Q: How can a nanobody grip a site where hydrophobic side chains lie among charged ones, spread over helices, loops and a strand? The target is a DUF4248 domain-containing protein from Runella.

Target sequence: MITDEKFVIKSYGKSELAALYGWHMKTLKRKMLYYGLEWPSDNVFTPKQVAQIVEKLGIPFSLFED

Starting nanobody: QVQLQESGGGLVQAGGSLRLSCAASGRGFSILLMGWYRQAPGKERELVATITLHGETKYADSVRGRFTIARDNAKNTVYLQMNSLNPEDTAVYYCNAKALDYESLTIYSYWGQGTQVTVSS

Modelled complex:
Amino acid sequence: MITDEKFVIKSYGKSELAALYGWHMKTLKRKMLYYGLEWPSDNVFTPKQVAQIVEKLGIPFSLFED
Amino acid sequence: QVQLQESGGGLVQAGGSLRLSCAASGRGFSILLMGWYRQAPGKERELVATITLHGETKYADSVRGRFTIARDNAKNTVYLQMNSLNPEDTAVYYCNAKALDYESLTIYSYWGQGTQVTVSS
């Protein structure tokens, strides 16, 4: 299948991922806690953690890069 | 893999209403985002509306206030209620779903076959 709309999930920093949503890091934390996700002590999310965040919070627009 | 089936298109007079439906089927994916896009002849496909798993919605400016997107998670079905239609809304309407494949940790985009909406003056 030819597609230009796929995205392989990678690691992101806390501030980096928040910026993809257009949010400050405090906003990302609040939304994650609202949906029962843990706010990890590390400053970087693993790919599995990013997948969990995206599943609960939705896909930020810039993940598809157009 | 995810399959999408649209319905509800047709011919309607200006000022009229239509409701589109799109049912998703498939295994092994989490459907994160569903939405509607449209393409008029000679134009690029454009976003109409999207809805997240939690009911968060987004609309193109050209349809805001006239179209409403809704989702029934139990049926994996998304609906587009289109009110106050005008001839510029004439297009093929495509359902889209963004689905997470847990095995590959990849989000894929799936498209329906399209349903024609024609608005006559």

A: It has to cover the nonpolar surface while leaving polar groups access to water or a partner. All structures here are predicted, and each outcome comes from a computed assessment of the interface, not a measurement. Numbering runs sequentially along each chain, without an antibody scheme. Each candidate is compared with the template, the best design so far.

Q: What does the binder mutation H54→Y do in CDR2?

A: It is predicted to be neutral. Histidine rests against target Y35 and hydrogen-bonds to the backbone of target K56. Tyrosine gives up Y35 but both packs against and hydrogen-bonds to K56, apparently an even trade. The template keeps histidine.

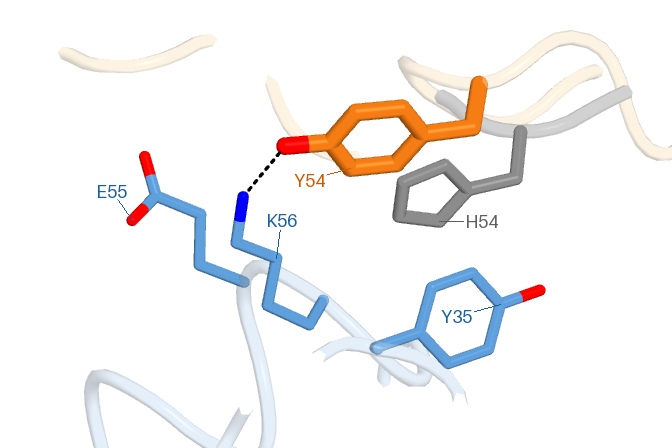
H54→Y near target Y35, E55 and K56, with the old side chain gray, the new one orange and target residues blue. These views use one predicted model apiece and draw its polar contacts as dashes; the text counts only contacts that most of the models share.

Q: And K58→V, also in CDR2?

A: The prediction is again neutral, and lysine stays. Valine loses the contact with target F61 and finds no lasting replacement, which suggests that this particular contact contributes little.

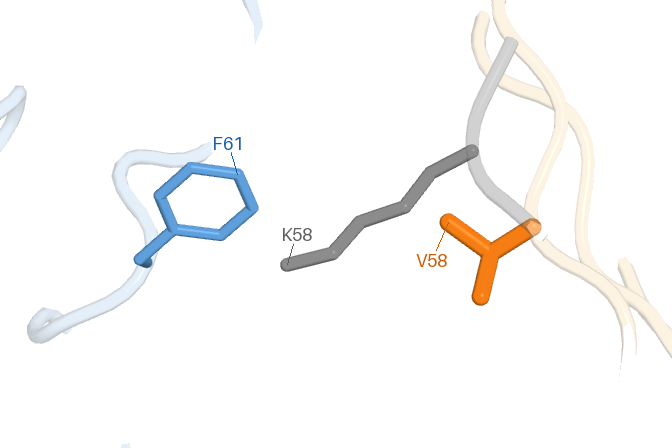
K58→V beside target F61.

Q: What about L100→D in CDR3?

A: It is predicted to be strongly deleterious. Leucine only grazes target I9 and A51, yet with aspartate the binder cannot be placed reliably. A charge beside those nonpolar residues may be costly to strip of water.

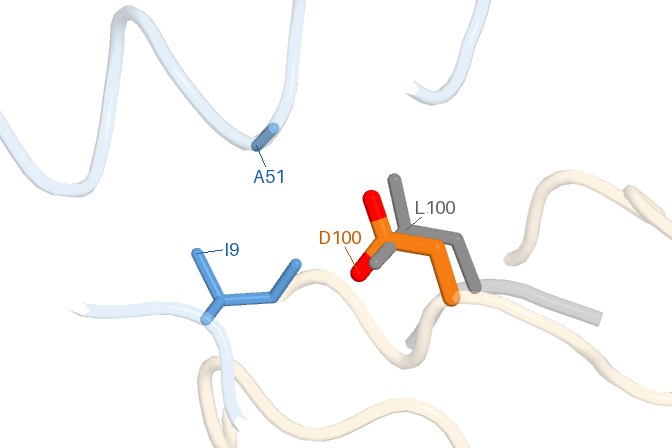
L100→D with target I9 and A51.

Q: How does S109→N fare, further along CDR3?

A: This candidate comes out neutral and is not kept. Both residues pair backbone to backbone with target E5, with further hydrogen bonding and packing there. Asparagine adds a backbone-mediated hydrogen bond with target T3, perhaps offset by binder I107 losing contact with target I59.

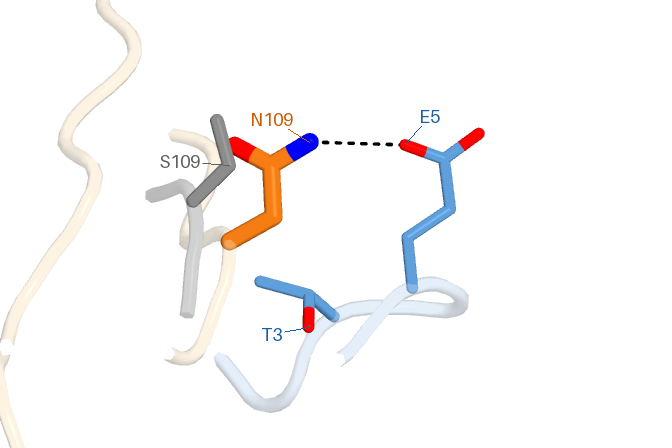
S109→N with target T3 and E5.

Q: What happens with L105→G in CDR3?

A: A strongly deleterious effect is predicted. Leucine lies against target P47 and K48 in a helix while its backbone pairs with target I9. With glycine, no dependable binding arrangement emerges, probably because the packing is gone and the backbone is more flexible.

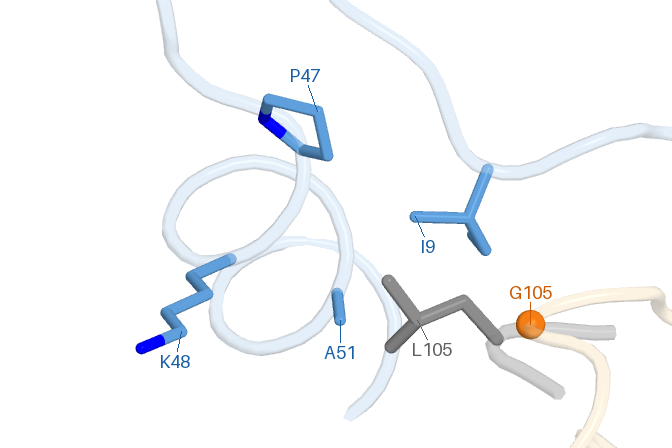
L105→G among target I9, P47, K48 and A51.

Q: And L100→Y?

A: Tyrosine is predicted to be strongly deleterious. Leucine's light contact with target I9 and A51 gives way to an uncertain complex. Since uncharged tyrosine fails as aspartate does, charge alone cannot be the explanation; the position may need leucine's shape and nonpolar character.

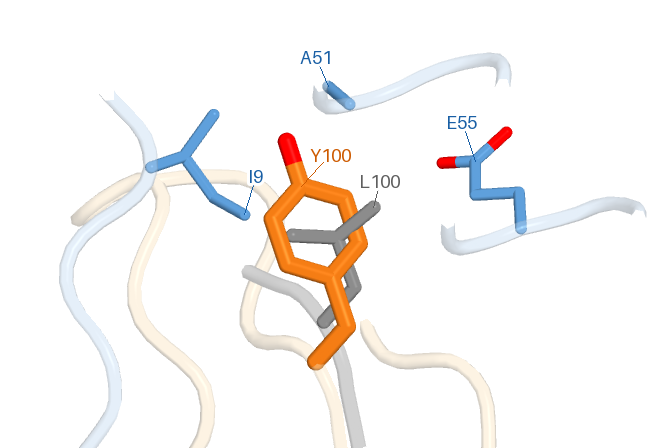
L100→Y near target I9, A51 and E55.

Q: What does Y102→L do in the same loop?

A: It is predicted to be beneficial, and this candidate becomes the template. Tyrosine packs against and hydrogen-bonds to target E55. Leucine instead meets target A51, while binder L100 gains packing against E55. A smaller aliphatic residue may let the loop fit this helix better, outweighing the lost hydrogen bond.

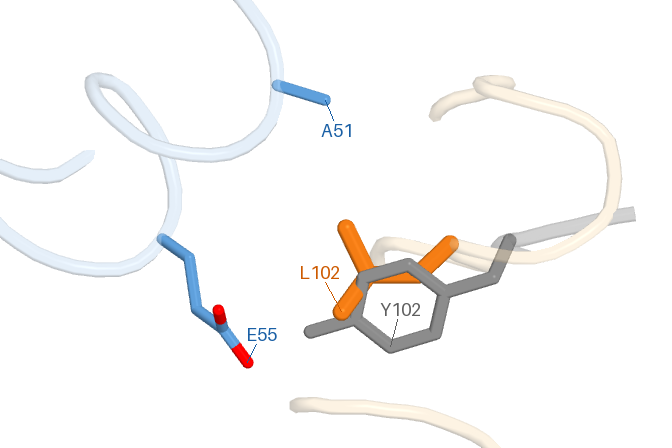
Y102→L beside target A51 and E55.

Q: On that template, what about L100→H?

A: The prediction is strongly deleterious. Leucine now sits against target A51 and E55, whereas histidine leaves the binder's placement unresolved. Together with aspartate and tyrosine, this suggests that polar groups and flat rings suit this spot poorly.

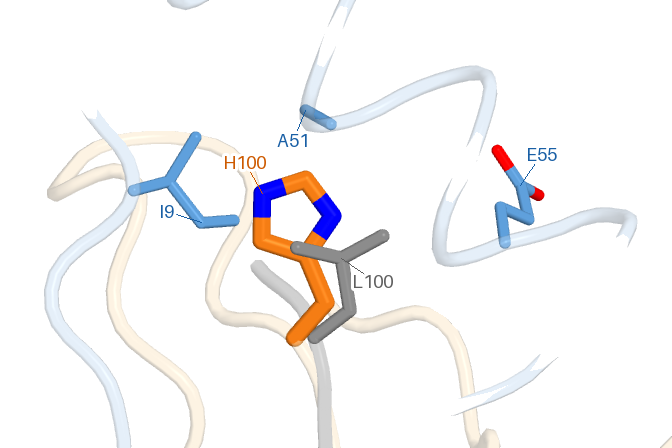
L100→H with target I9, A51 and E55.

Q: How about L33→D in CDR1?

A: This mutation is predicted to be beneficial and joins the template. Either residue only brushes target I59. Elsewhere, binder H54 gains contact with target L57, and binder K98 loses a salt bridge to target E5. These contacts do not readily explain the gain.

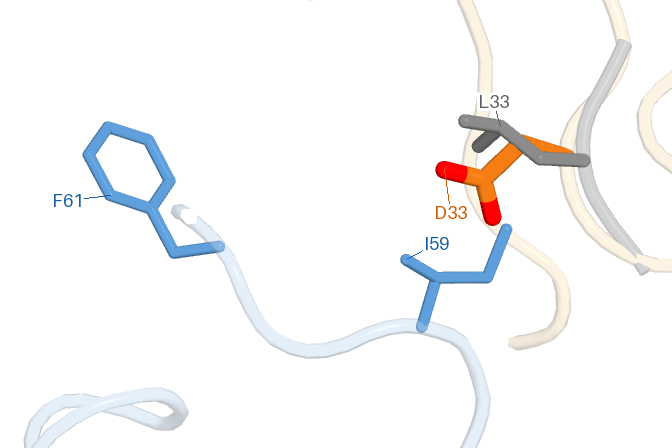
L33→D near target I59 and F61.

Q: What follows from T106→D in CDR3?

A: It is predicted to be strongly deleterious. Threonine lies against target K6 and V8, but aspartate holds no stable contact, despite the nearby lysine. The binder shifts, and its L105 and I107 lose their backbone hydrogen bonds with target I9 and F7. New packing on target V54 and F64 apparently cannot make up for the disrupted strand pairing.

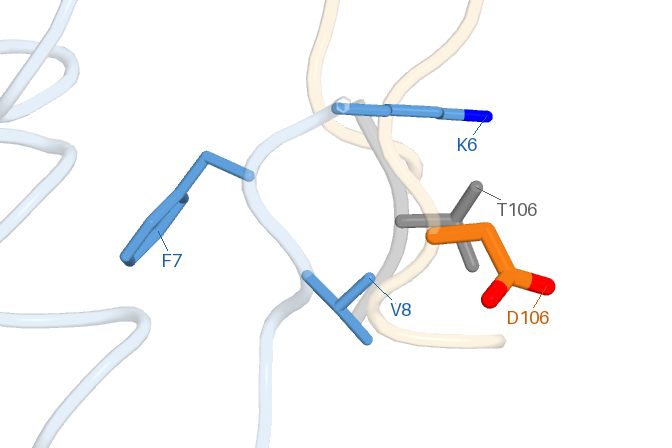
T106→D alongside target K6, F7 and V8.

Q: And its neighbor, I107→W?

A: That too is strongly deleterious in the prediction. Isoleucine pairs with the backbone of target F7 and nestles among target I9, I59 and F64. Tryptophan yields no trustworthy model of the complex, plausibly because it is too bulky for that hydrophobic cluster.

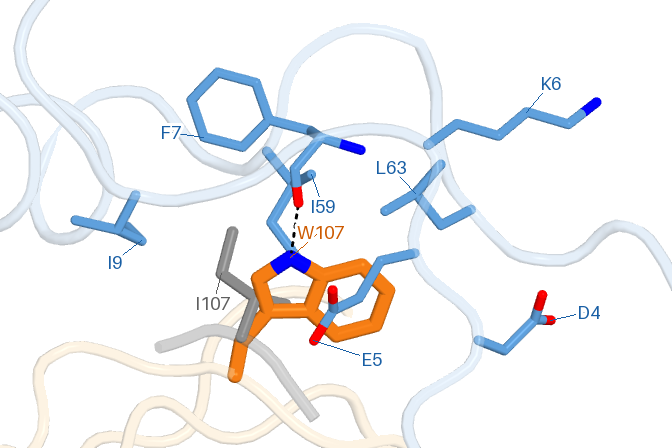
I107→W among target D4, E5, K6, F7, I9, I59 and L63.

Q: What does L105→G do on the current template?

A: As before, it is predicted to be strongly deleterious. Leucine still links the backbone of target I9 to target P47 and K48, and glycine again leaves the binding mode uncertain. The adopted mutations do not seem to relieve that dependence.

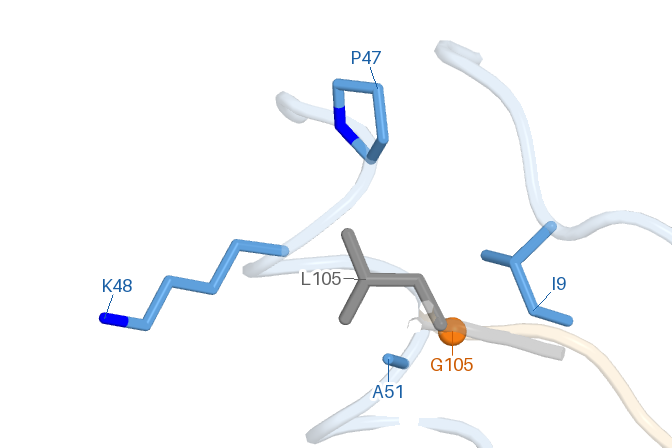
L105→G with target I9, P47, K48 and A51.

Q: What about L53→K in CDR2?

A: It is predicted to be strongly beneficial and is carried forward. Leucine skims target E55, K56 and G58, and lysine just as lightly skims V54, E55 and G58, so the benefit looks indirect. Binder D33 gains a hydrogen bond to the backbone of target I59, and both D33 and framework Y37 now pack against target F61. This seems to outweigh the contacts lost between binder L32 and target I59, and between binder H54 and target Y35 and L57.

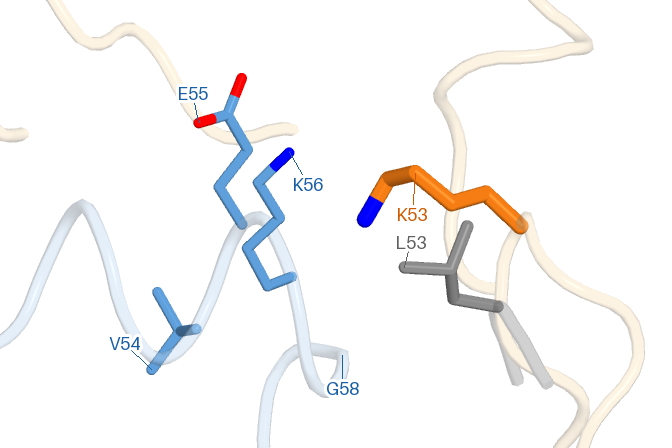
L53→K near target V54, E55, K56 and G58.

Q: And T52→S, next to it?

A: The predicted effect is neutral, so threonine remains. Its packing against target G58 loosens to serine's glancing contact with L57 and G58. Possibly in compensation, binder D33 reaches G58 and binder E56 forms a salt bridge with target K31.

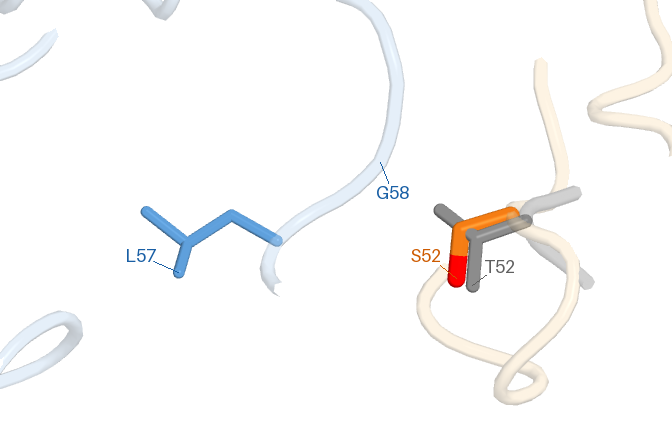
T52→S beside target L57 and G58.

Q: How does D33→A fare?

A: Alanine is predicted to be strongly deleterious. Aspartate hydrogen-bonds to the backbone of target I59 and packs against I59 and F61, while alanine hardly reaches I59. The binder moves, and its framework loses contacts: Y37 and L47 with target F61, and R45 with target I2. In this template, aspartate probably helps fix the binder's orientation.

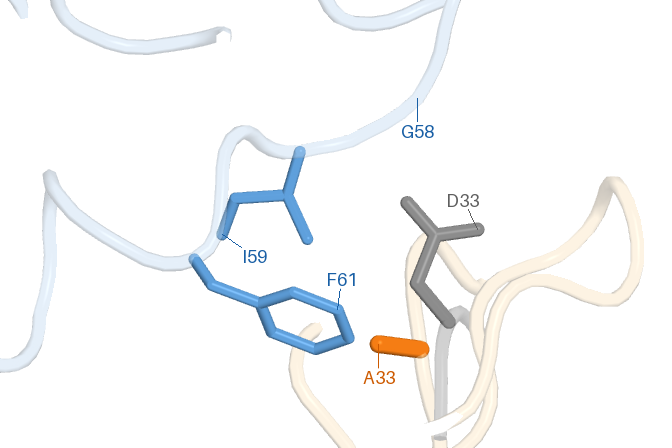
D33→A with target G58, I59 and F61.

Q: What does M34→R do in CDR1?

A: It is predicted to be deleterious. Methionine has only marginal contact with target F61, and arginine has no consistent partner. The binder repositions, its D33 loses the hydrogen bond to target I59, and both D33 and Y37 leave F61. This position usually faces a nanobody's core, so a charge may disturb the support for the loop.

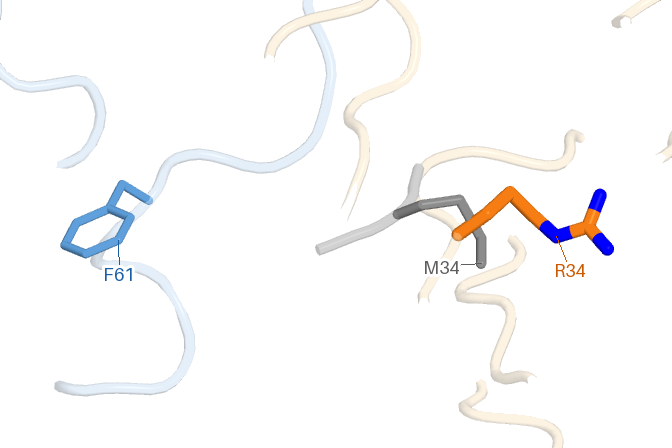
M34→R near target F61.

Q: And S109→K in CDR3?

A: A deleterious outcome is predicted. Lysine retains serine's backbone pairing and packing with target E5 but loses target F64. The binder shifts here too, breaking the same D33 and Y37 contacts. Given that asparagine is neutral on the starting template, lysine's length or charge may be the difficulty.

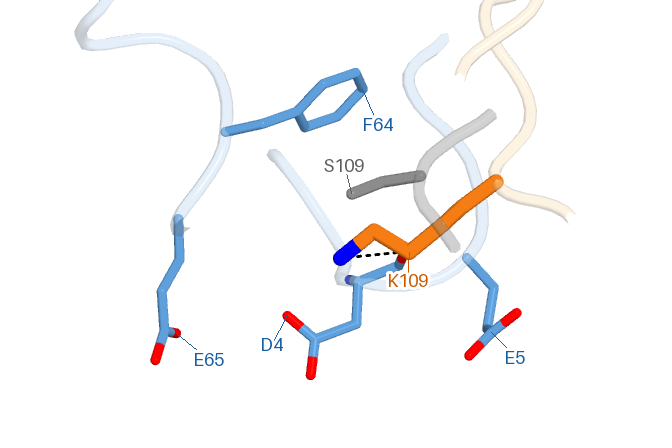
S109→K among target D4, E5, F64 and E65.

Q: What about T50→Y in CDR2?

A: This candidate is predicted to be strongly deleterious. Tyrosine keeps threonine's contact with target F61 and adds a hydrogen bond to the backbone of target I59, while binder I107 gains target L63. However, binder D33 and K98 lose F61, and binder K58 loses its hydrogen bond to the backbone of target Y21. The large ring may crowd out its neighbors.

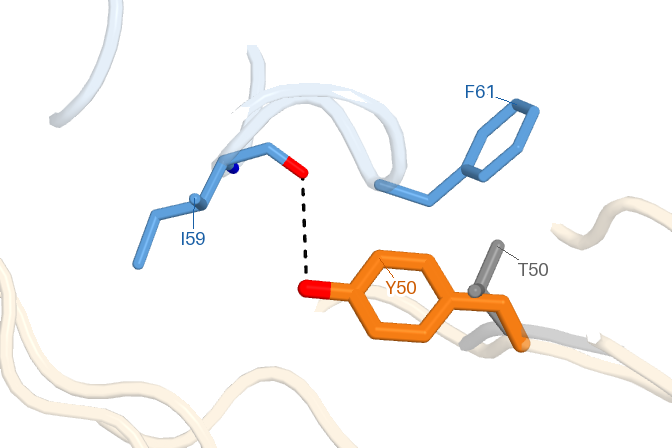
T50→Y beside target I59 and F61.

Q: Which design is best overall?

A: The template carrying L33→D, L53→K and Y102→L. Together they are predicted to be strongly beneficial relative to the start, and the interface is modelled with confidence.

Final nanobody: QVQLQESGGGLVQAGGSLRLSCAASGRGFSILDMGWYRQAPGKERELVATITKHGETKYADSVRGRFTIARDNAKNTVYLQMNSLNPEDTAVYYCNAKALDLESLTIYSYWGQGTQVTVSS

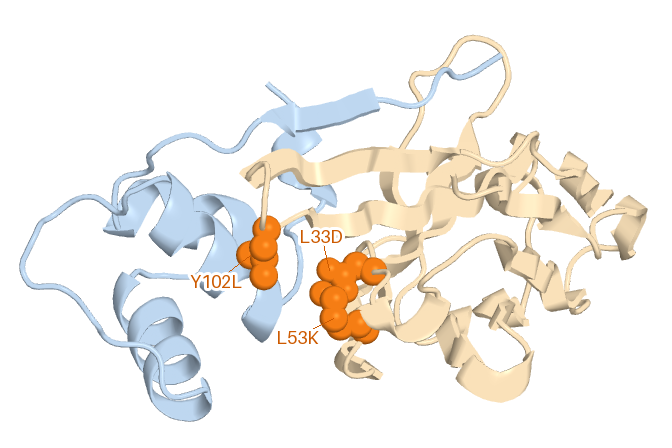
The whole final complex, with the target pale blue, the binder pale orange and the side chains from L33→D, L53→K and Y102→L as orange spheres.

Q: What does this target want from a binder?

A: The predictions favor a CDR3 that pairs with the target's strand, joining the backbones of binder L105, I107 and S109 to target I9, F7 and E5. They favor medium-sized aliphatic side chains around it: binder L100 and L102 against target A51 and E55, L105 against target P47 and K48, and I107 among target I9, I59 and F64. Threonine suits binder position 106, and a small polar residue suits 109.

They also favor surrounding target F61 with binder D33, Y37, L47, T50 and K98, with D33 bonded to the backbone of target I59 and binder K53 apparently helping indirectly. Binder positions 52, 54 and 58 each tolerate the one substitution tried.

On the binder, the predictions argue against polar or aromatic residues at 100, glycine at 105, aspartate at 106, large rings at 50 or 107, alanine at 33, and long positive side chains at 34 or 109.